Target, an IraD/Gp25-like domain-containing protein from Eubacteriales: MLDVDVTVSDSRFKEHEANTLKQNIIFFCTTPKGSLPQMRGYGLDFTILDEPFSTLRMKATVDIISGVRDYYGVQINDIKVTADENGKTKIKIII

Starting binder, a nanobody numbered sequentially along its chain: EVQLVESGGGVVQPGGSLRLSCVASRITFPIFIMAWYRQTPGNQRDWLATIPYGGKTDYADSVKGRFTVSRDNAKNTVYLQMNSLRPEDTALYYCRDNGRGYWGQGTLVTVSS

Here is the predicted structure of the unmutated complex.
């Protein structure tokens, strides 16, 4: 459904920390908000996937930036939300 | 490699209060998502509260309104303030680094008259 690619280029992270953060951010982006009873606000609002792409891009960008900051204390350096030839949403995150 | 050490457990009367601490060491970066659990003999660990780095907390219904989780990111420390304690709160209390999957050794809380 979503294709999420995370690159951690911040040299402050040791290798295992960077891998852990990458996996957690991918999990955040692929987890429907509300699906984890122990963290109700965790994840992405998947209803935005039914929106026109321009709205989807804006809402996903805001949700991911705020969620990654709120849950992991990390500021995203760059985020790009695009659609491929088949209309599949692709999210590229650089930390 | 993360090491979690809980403290602050003890014996308290019903209606009393205790504050538990969980200090994380062997970390070069902040702890991400931390949680508190408790365990009684013969039972699985029960989730109590979750606190991510940014402080948006979630609680189990059984402790909501009585327990408060907080964190001091500069000290790599998470706290559990327990108020209006009941005998059924008697348990071994654990913190967990949910981001890295590590558990502490636990601190015992006994609520008894």
């Amino acid at each position: 459904m979503l294709d999420v690619d995370v690159t951690v280029s911040d040299s402050r992270f040791k290798e295992h920390e960077a891998n852990t953060l990458k996996q957690n951010i991918i999990f955040f982006c692929t987890t429907p908000k509300g699906s984890l009873p122990q963290m109700r606000g965790y994840g992405l609002d998947f209803t935005i996937l039914d929106e026109p792409f321009s709205t989807l891009r804006m809402k996903a960008t805001v949700d991911i930036i705020s969620g990654v900051r709120d849950y992991y204390g990390v500021q995203i350096n760059d985020i790009k939300v695009t659609a491929d030839e088949n209309g599949k949403t692709k999210i590229k995150i650089i930390i | 490699e993360v090491q979690l050490v809980e403290s602050g457990g003890g014996v308290v009367q019903p209606g009393g209060s205790l504050r538990l601490s969980c200090v994380a060491s062997r970390i070069t970066f902040p702890i991400f998502i931390m949680a508190w659990y408790r365990q009684t003999p013969g039972n699985q660990r029960d989730w109590l509260a979750t606190i991510p780095y940014g402080g948006k907390t979630d609680y189990a219904d059984s402790v909501k309104g009585r327990f408060t989780v907080s964190r001091d990111n500069a000290k790599n420390t998470v706290y559990l303030q327990m108020n209006s304690l009941r005998p059924e709160d008697t348990a071994l209390y654990y913190c967990r680094d949910n981001g890295r999957g590590y558990w502490g050794q636990g601190t015992l809380v006994t609520v008894s008259s």

The site on the target combines helical residues (Glu17, Thr20, Leu21, Asn24, Asp70, Tyr71, Tyr72) with loop residues (Phe13, Lys14, Gln38, Met39, Arg40, Tyr42, Gly73). Below, mutated residues belong to the binder and their contact partners to the target. All structures and binding outcomes are computed, not measured.

The first trial combines p.Phe29Tyr and p.Ile33Leu in CDR1 with p.Pro52Thr in CDR2. Phe29 rests against Arg12 and Phe13, Ile33 against Met39, Tyr71 and Tyr72, and Pro52 against Tyr71. Computed against the starting design, the trio is negative for binding. No reliable pose emerges, and no single mutation can be blamed.

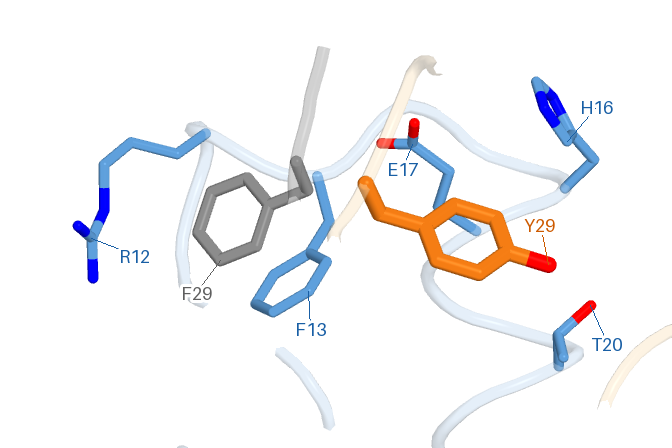
Overlay of p.Phe29Tyr on the starting pose near target Arg12, Phe13 and Glu17, with the old side chain gray, the new one orange and target residues blue. In every panel, a dashed line is a polar contact in that particular model; the discussion ignores those that don't recur across predictions.

Trial 2, p.Pro52Ser, replaces only the proline beside Tyr71. Against the target, it makes for an essentially unchanged binder in the prediction. Serine still touches Tyr71 and hydrogen-bonds to the Asp70 backbone. Elsewhere, binder Phe29 gains His16, Glu17 and Thr20 while Ile33 loses Met39, so gains and losses may cancel. Pro52 stays.

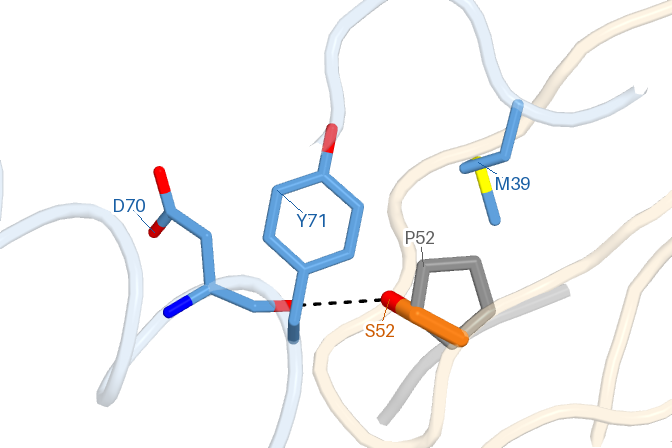
The p.Pro52Ser site with target Met39, Asp70 and Tyr71.

Trial 3, p.Ile33Gly, removes the side chain lying against Met39, Tyr71 and Tyr72. Swapping in glycine is predicted to leave a weaker binder. The complex cannot be placed with confidence, plausibly because this hydrophobic patch needs a side chain to fill it.

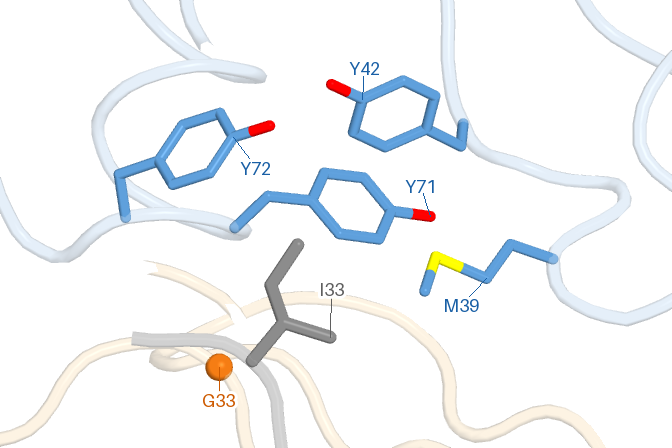
The p.Ile33Gly site with target Met39, Tyr42, Tyr71 and Tyr72.

Trial 4 brings together p.Thr50Phe and p.Tyr53Trp in CDR2 and p.Gly99Gln in CDR3. Thr50 touches Met39, and Gly99 grazes Thr20 and Asn24. Tyr53 lies against Tyr72 and Gly73, with a backbone-to-backbone hydrogen bond to Tyr71. With these mutations present, the binder's hold is expected to loosen. The pose is uncertain; every replacement adds bulk, so crowding is a possible cause.

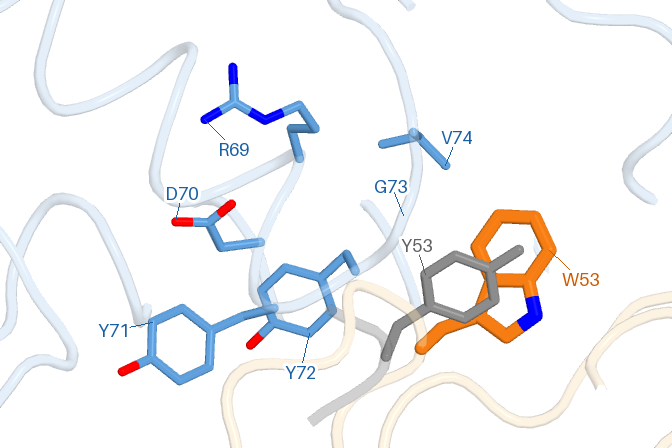
The p.Tyr53Trp site with target Tyr71, Tyr72 and Gly73.

Trial 5 pairs p.Phe29Tyr, at the contact with Arg12 and Phe13, with p.Tyr53His, alongside target Tyr71 to Gly73. Adding the pair should make predicted binding far tighter, and it becomes the running best. Tyr29 touches Phe13 and Val74 and hydrogen-bonds to the Gly73 backbone, while His53 keeps the contacts tyrosine had. Binder Ile33 also reaches Tyr42 and Arg100 forms a salt bridge with Glu17, though Asp58 loses Met39. The new polar contacts may help, but neither mutation can be credited alone.

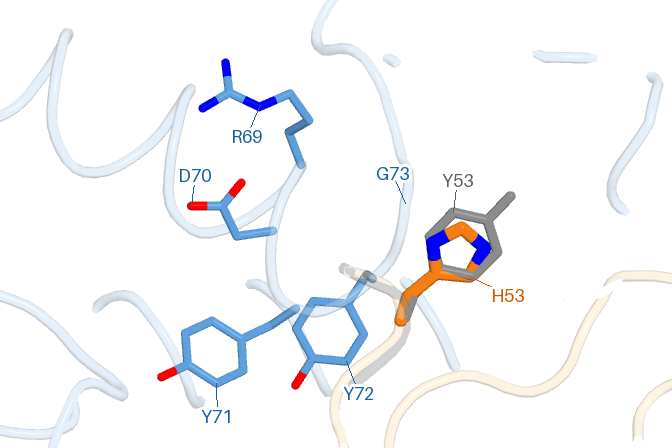
The p.Tyr53His site with target Asp70, Tyr71, Tyr72 and Gly73.

Trial 6 tests p.Ile33Leu by itself, where isoleucine now meets Met39, Tyr42, Tyr71 and Tyr72. The bottom line is much poorer predicted binding. Leucine retains only Met39, and the binder's framework Tyr37 loses its hydrogen bond to Gln38. The two side chains are isomers, so shape probably matters here: isoleucine branches closer to the backbone and seems to fit the tyrosines better.

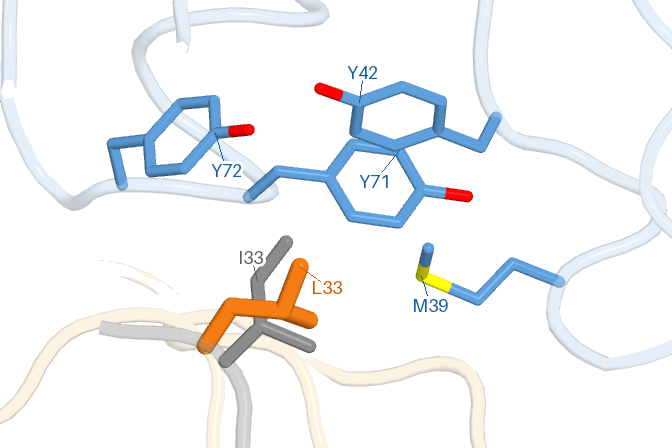
The p.Ile33Leu site with target Met39, Tyr42, Tyr71 and Tyr72.

Trial 7 combines p.Tyr29Val, p.Ile33Phe and p.Gly99Tyr. Tyr29 contacts Phe13, Gly73 and Val74, Ile33 fills its hydrophobic patch, and the Gly99 backbone hydrogen-bonds to Asn24. Computed against the running best, the set is strongly negative for binding. There is no dependable pose to inspect, though either new ring could be too large for its place.

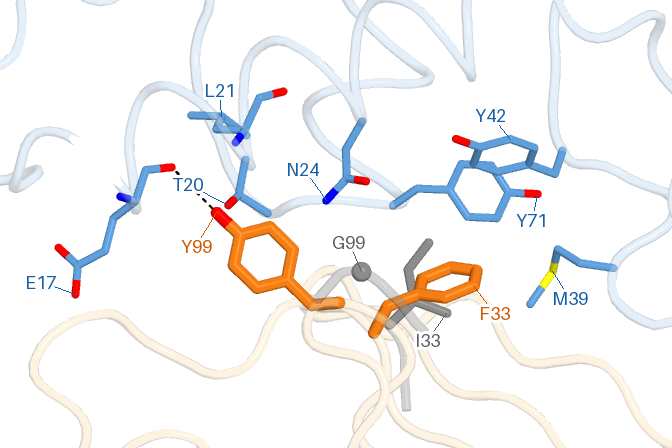
The p.Ile33Phe and p.Gly99Tyr sites with target Asn24, Met39, Tyr42 and Tyr71.

Trial 8, p.Phe32Trp, enlarges a CDR1 ring that sits against Leu21 and Tyr72. Against the target, it makes for a better predicted binder and is carried forward. Tryptophan keeps those partners and extends to Glu17 and Thr20, while binder Thr28 regains a hydrogen bond to Glu17. The broader ring likely covers more of the helix face.

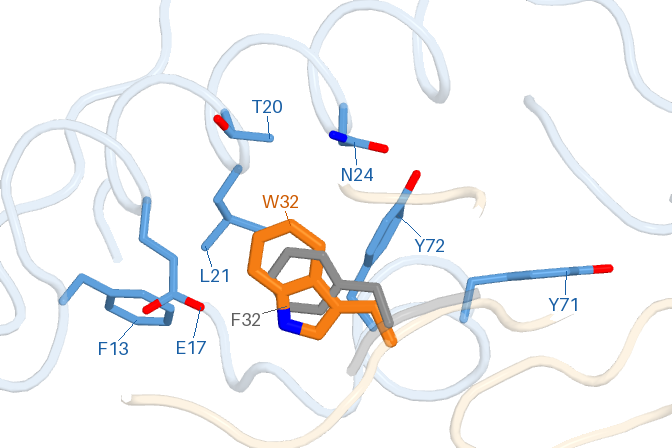
The p.Phe32Trp site with target Glu17, Thr20, Leu21 and Tyr72.

Trial 9 introduces p.Ile33Tyr, p.Asp58Arg and p.Gly99Leu. Ile33 occupies the patch around Met39, Gly99 bonds to Asn24, and Asp58 in CDR2 touches Gln38 and forms a salt bridge with Arg40. Swapping these in is expected to leave a far weaker binder. No trustworthy pose results. Placing arginine opposite Arg40 could be repulsive, but the added bulk at 33 and 99 is also suspect.

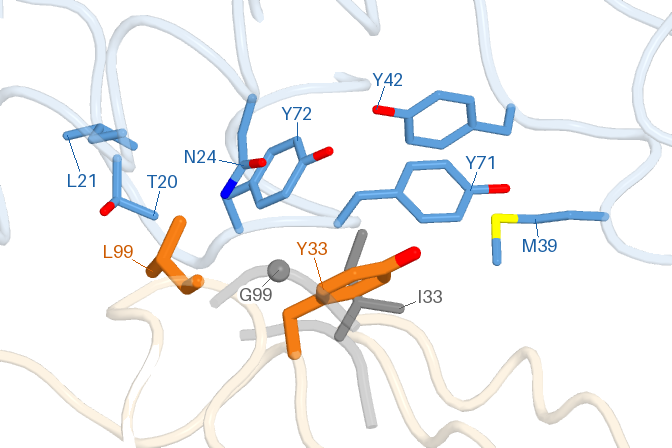
The p.Ile33Tyr and p.Gly99Leu sites with target Asn24, Met39, Tyr42 and Tyr71.

Trial 10, p.Trp32Tyr, changes the ring spanning Glu17, Thr20, Leu21 and Tyr72. With tyrosine present, the modelled hold loosens, so Trp32 stays. Tyrosine reaches only Leu21 and Tyr72, as phenylalanine did, and binder Thr28 loses its bond to Glu17. A hydroxyl apparently cannot substitute for the wider surface of tryptophan.

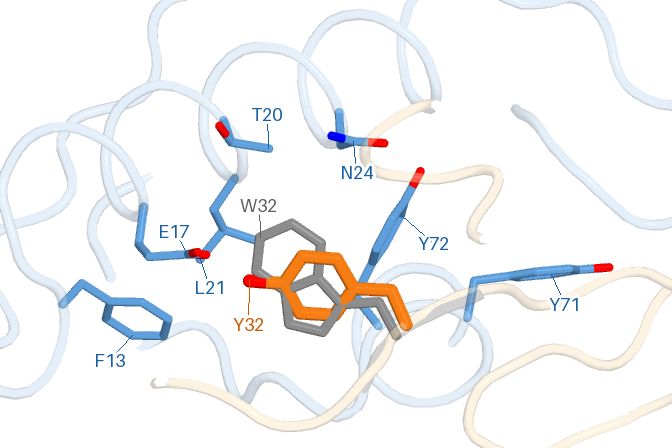
The p.Trp32Tyr site with target Glu17, Thr20, Leu21 and Tyr72.

Trial 11 pairs p.Thr28Asp with p.Thr50Trp. Thr28 in CDR1 touches Lys14 and hydrogen-bonds to Glu17; Thr50 touches Met39 and hydrogen-bonds to the Gln38 backbone. Adding both should make binding much weaker in the model. Asp28 trades the Glu17 bond for a salt bridge with Lys14. Trp50 keeps threonine's contacts and also leans on Gln38, which binder Asp58 no longer touches. These exchanges do not readily explain so large a drop, though an acid near Glu17 or crowding at Gln38 might contribute.

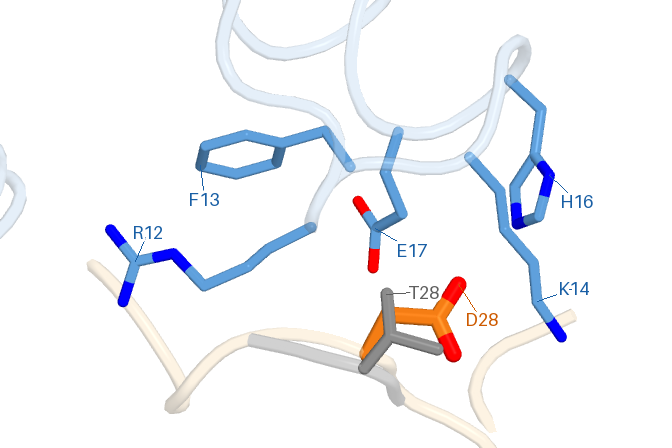
The p.Thr28Asp site with target Lys14 and Glu17.

Trial 12 combines p.Trp32Tyr, p.His53Tyr and p.Asp58Asn. Trp32 spans the helix face and Tyr72, His53 runs along Tyr71 to Gly73, and Asp58 meets Gln38 and Arg40. The computed bottom line is much poorer binding. Tyr32 holds only Tyr72, neutral Asn58 gives up the salt bridge, and Tyr53 matches histidine's contacts. Binder Thr28 and Thr50 also lose their hydrogen bonds. The drop probably comes from positions 32 and 58, though only the former has been tested alone.

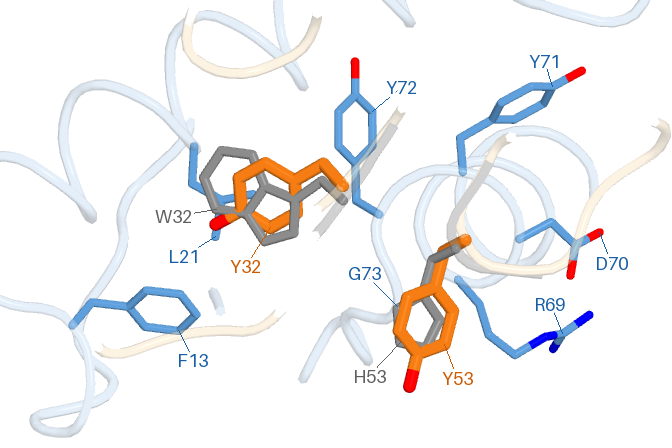
The p.Trp32Tyr and p.His53Tyr sites with target Leu21, Tyr71, Tyr72 and Gly73.

Trial 13 pairs p.Thr28Ser, beside Lys14 and Glu17, with p.Ile33Ser, in the patch of Met39 and the tyrosines. Computed against the running best, this is strongly negative for binding. The pose is unresolved. Given the glycine and leucine results, a small polar residue at 33 is the likelier cause.

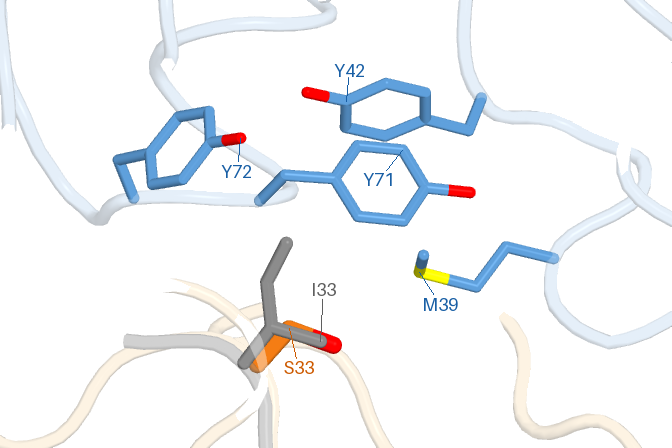
The p.Ile33Ser site with target Met39, Tyr42, Tyr71 and Tyr72.

Trial 14, p.Gly54Arg, adds a side chain where CDR2 makes a backbone-to-backbone hydrogen bond with Asp70. Against the target, the predicted result is a roughly unchanged binder, and Gly54 stays. Arginine keeps the bond and lies against Arg69 and Asp70, while binder His53 gains its own backbone bond to Asp70. Repulsion from the target's Arg69 may offset those gains.

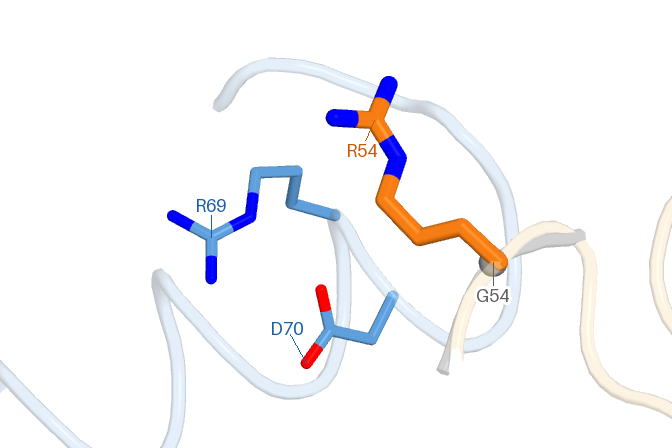
The p.Gly54Arg site with target Arg69 and Asp70.

Trial 15 combines p.Tyr29Phe, p.Trp32Tyr and p.Pro52Asn. In the running best, Tyr29 now touches only Phe13, Trp32 covers the helix face and Tyr72, and Pro52 meets Tyr71. Swapping in all three is predicted to leave a far weaker binder. No credible pose is found. Tyrosine at 32 is unfavorable alone, but the other mutations may add to the cost.

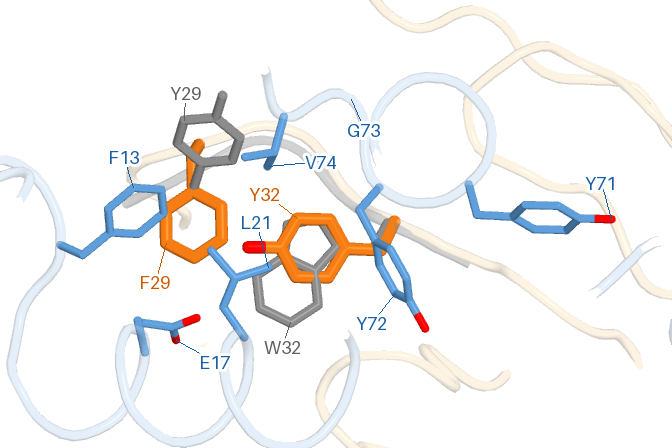
The p.Trp32Tyr and p.Tyr29Phe sites with target Phe13, Glu17, Leu21 and Tyr72.

Trial 16 brings together p.Tyr29Gly, p.His53Tyr and p.Gly99Ala. Tyr29 rests on Phe13, His53 lies along Tyr71 to Gly73, and Gly99 bonds to Asn24. With these present, the hold is expected to tighten, and all three are carried forward. The Gly29 backbone hydrogen-bonds to Glu17 as binder Thr28 loses that bond, and Trp32 now reaches Phe13. Tyr53 and Ala99 preserve the earlier contacts. Removing the ring at 29 may let CDR1 settle differently, although no mutation is isolated.

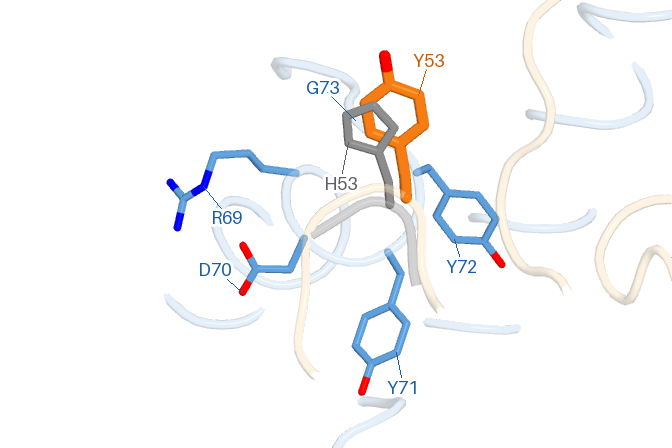
The p.His53Tyr site with target Asp70, Tyr71, Tyr72 and Gly73.

That design is the best overall, with a confidently modelled interface and far better predicted binding than the start. Its net mutations are p.Phe29Gly, p.Phe32Trp and p.Gly99Ala.

Final binder: EVQLVESGGGVVQPGGSLRLSCVASRITGPIWIMAWYRQTPGNQRDWLATIPYGGKTDYADSVKGRFTVSRDNAKNTVYLQMNSLRPEDTALYYCRDNARGYWGQGTLVTVSS

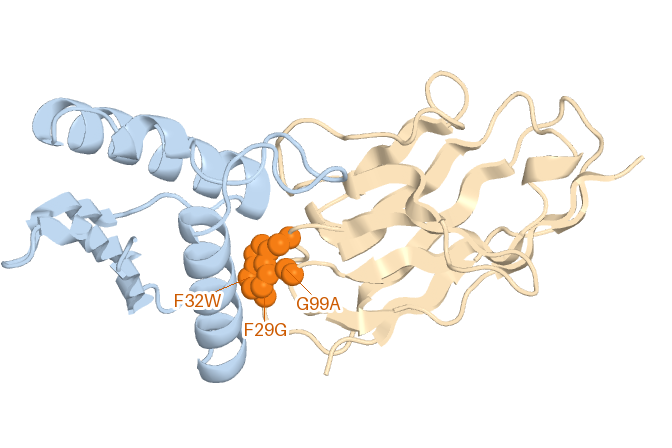
The whole final complex, with the target pale blue, the binder pale orange and the side chains that differ from the start as orange spheres.

For this target, the predictions favor a hydrophobic center built from binder Trp32 and Ile33. Position 32 prefers a broad aromatic ring covering target Phe13, Thr20, Leu21 and Tyr72. Position 33 prefers isoleucine's particular shape against Met39, Tyr42, Tyr71 and Tyr72; every variant replacing it fares worse.

Around that center, the favored interface relies heavily on backbone hydrogen bonds: binder 53 to target Tyr71, 54 and 55 to Asp70, 29 to Glu17, and 99 to Asn24. This leaves some latitude, with tyrosine or histidine at 53 and glycine or tyrosine at 29 appearing in improved designs. Serine at 52 and arginine at 54 are tolerated without predicted gain. Binder Arg100 supplies a positive charge opposite Glu17, while Tyr37, Trp47, Thr50 and Asp58 gather around Gln38.

The predictions most clearly disfavor replacing Ile33 or shrinking Trp32. They also lean against aromatics at 50, anything larger than alanine at 99, and losing Thr28 or the acid at 58, though those warnings rest only on combined mutations.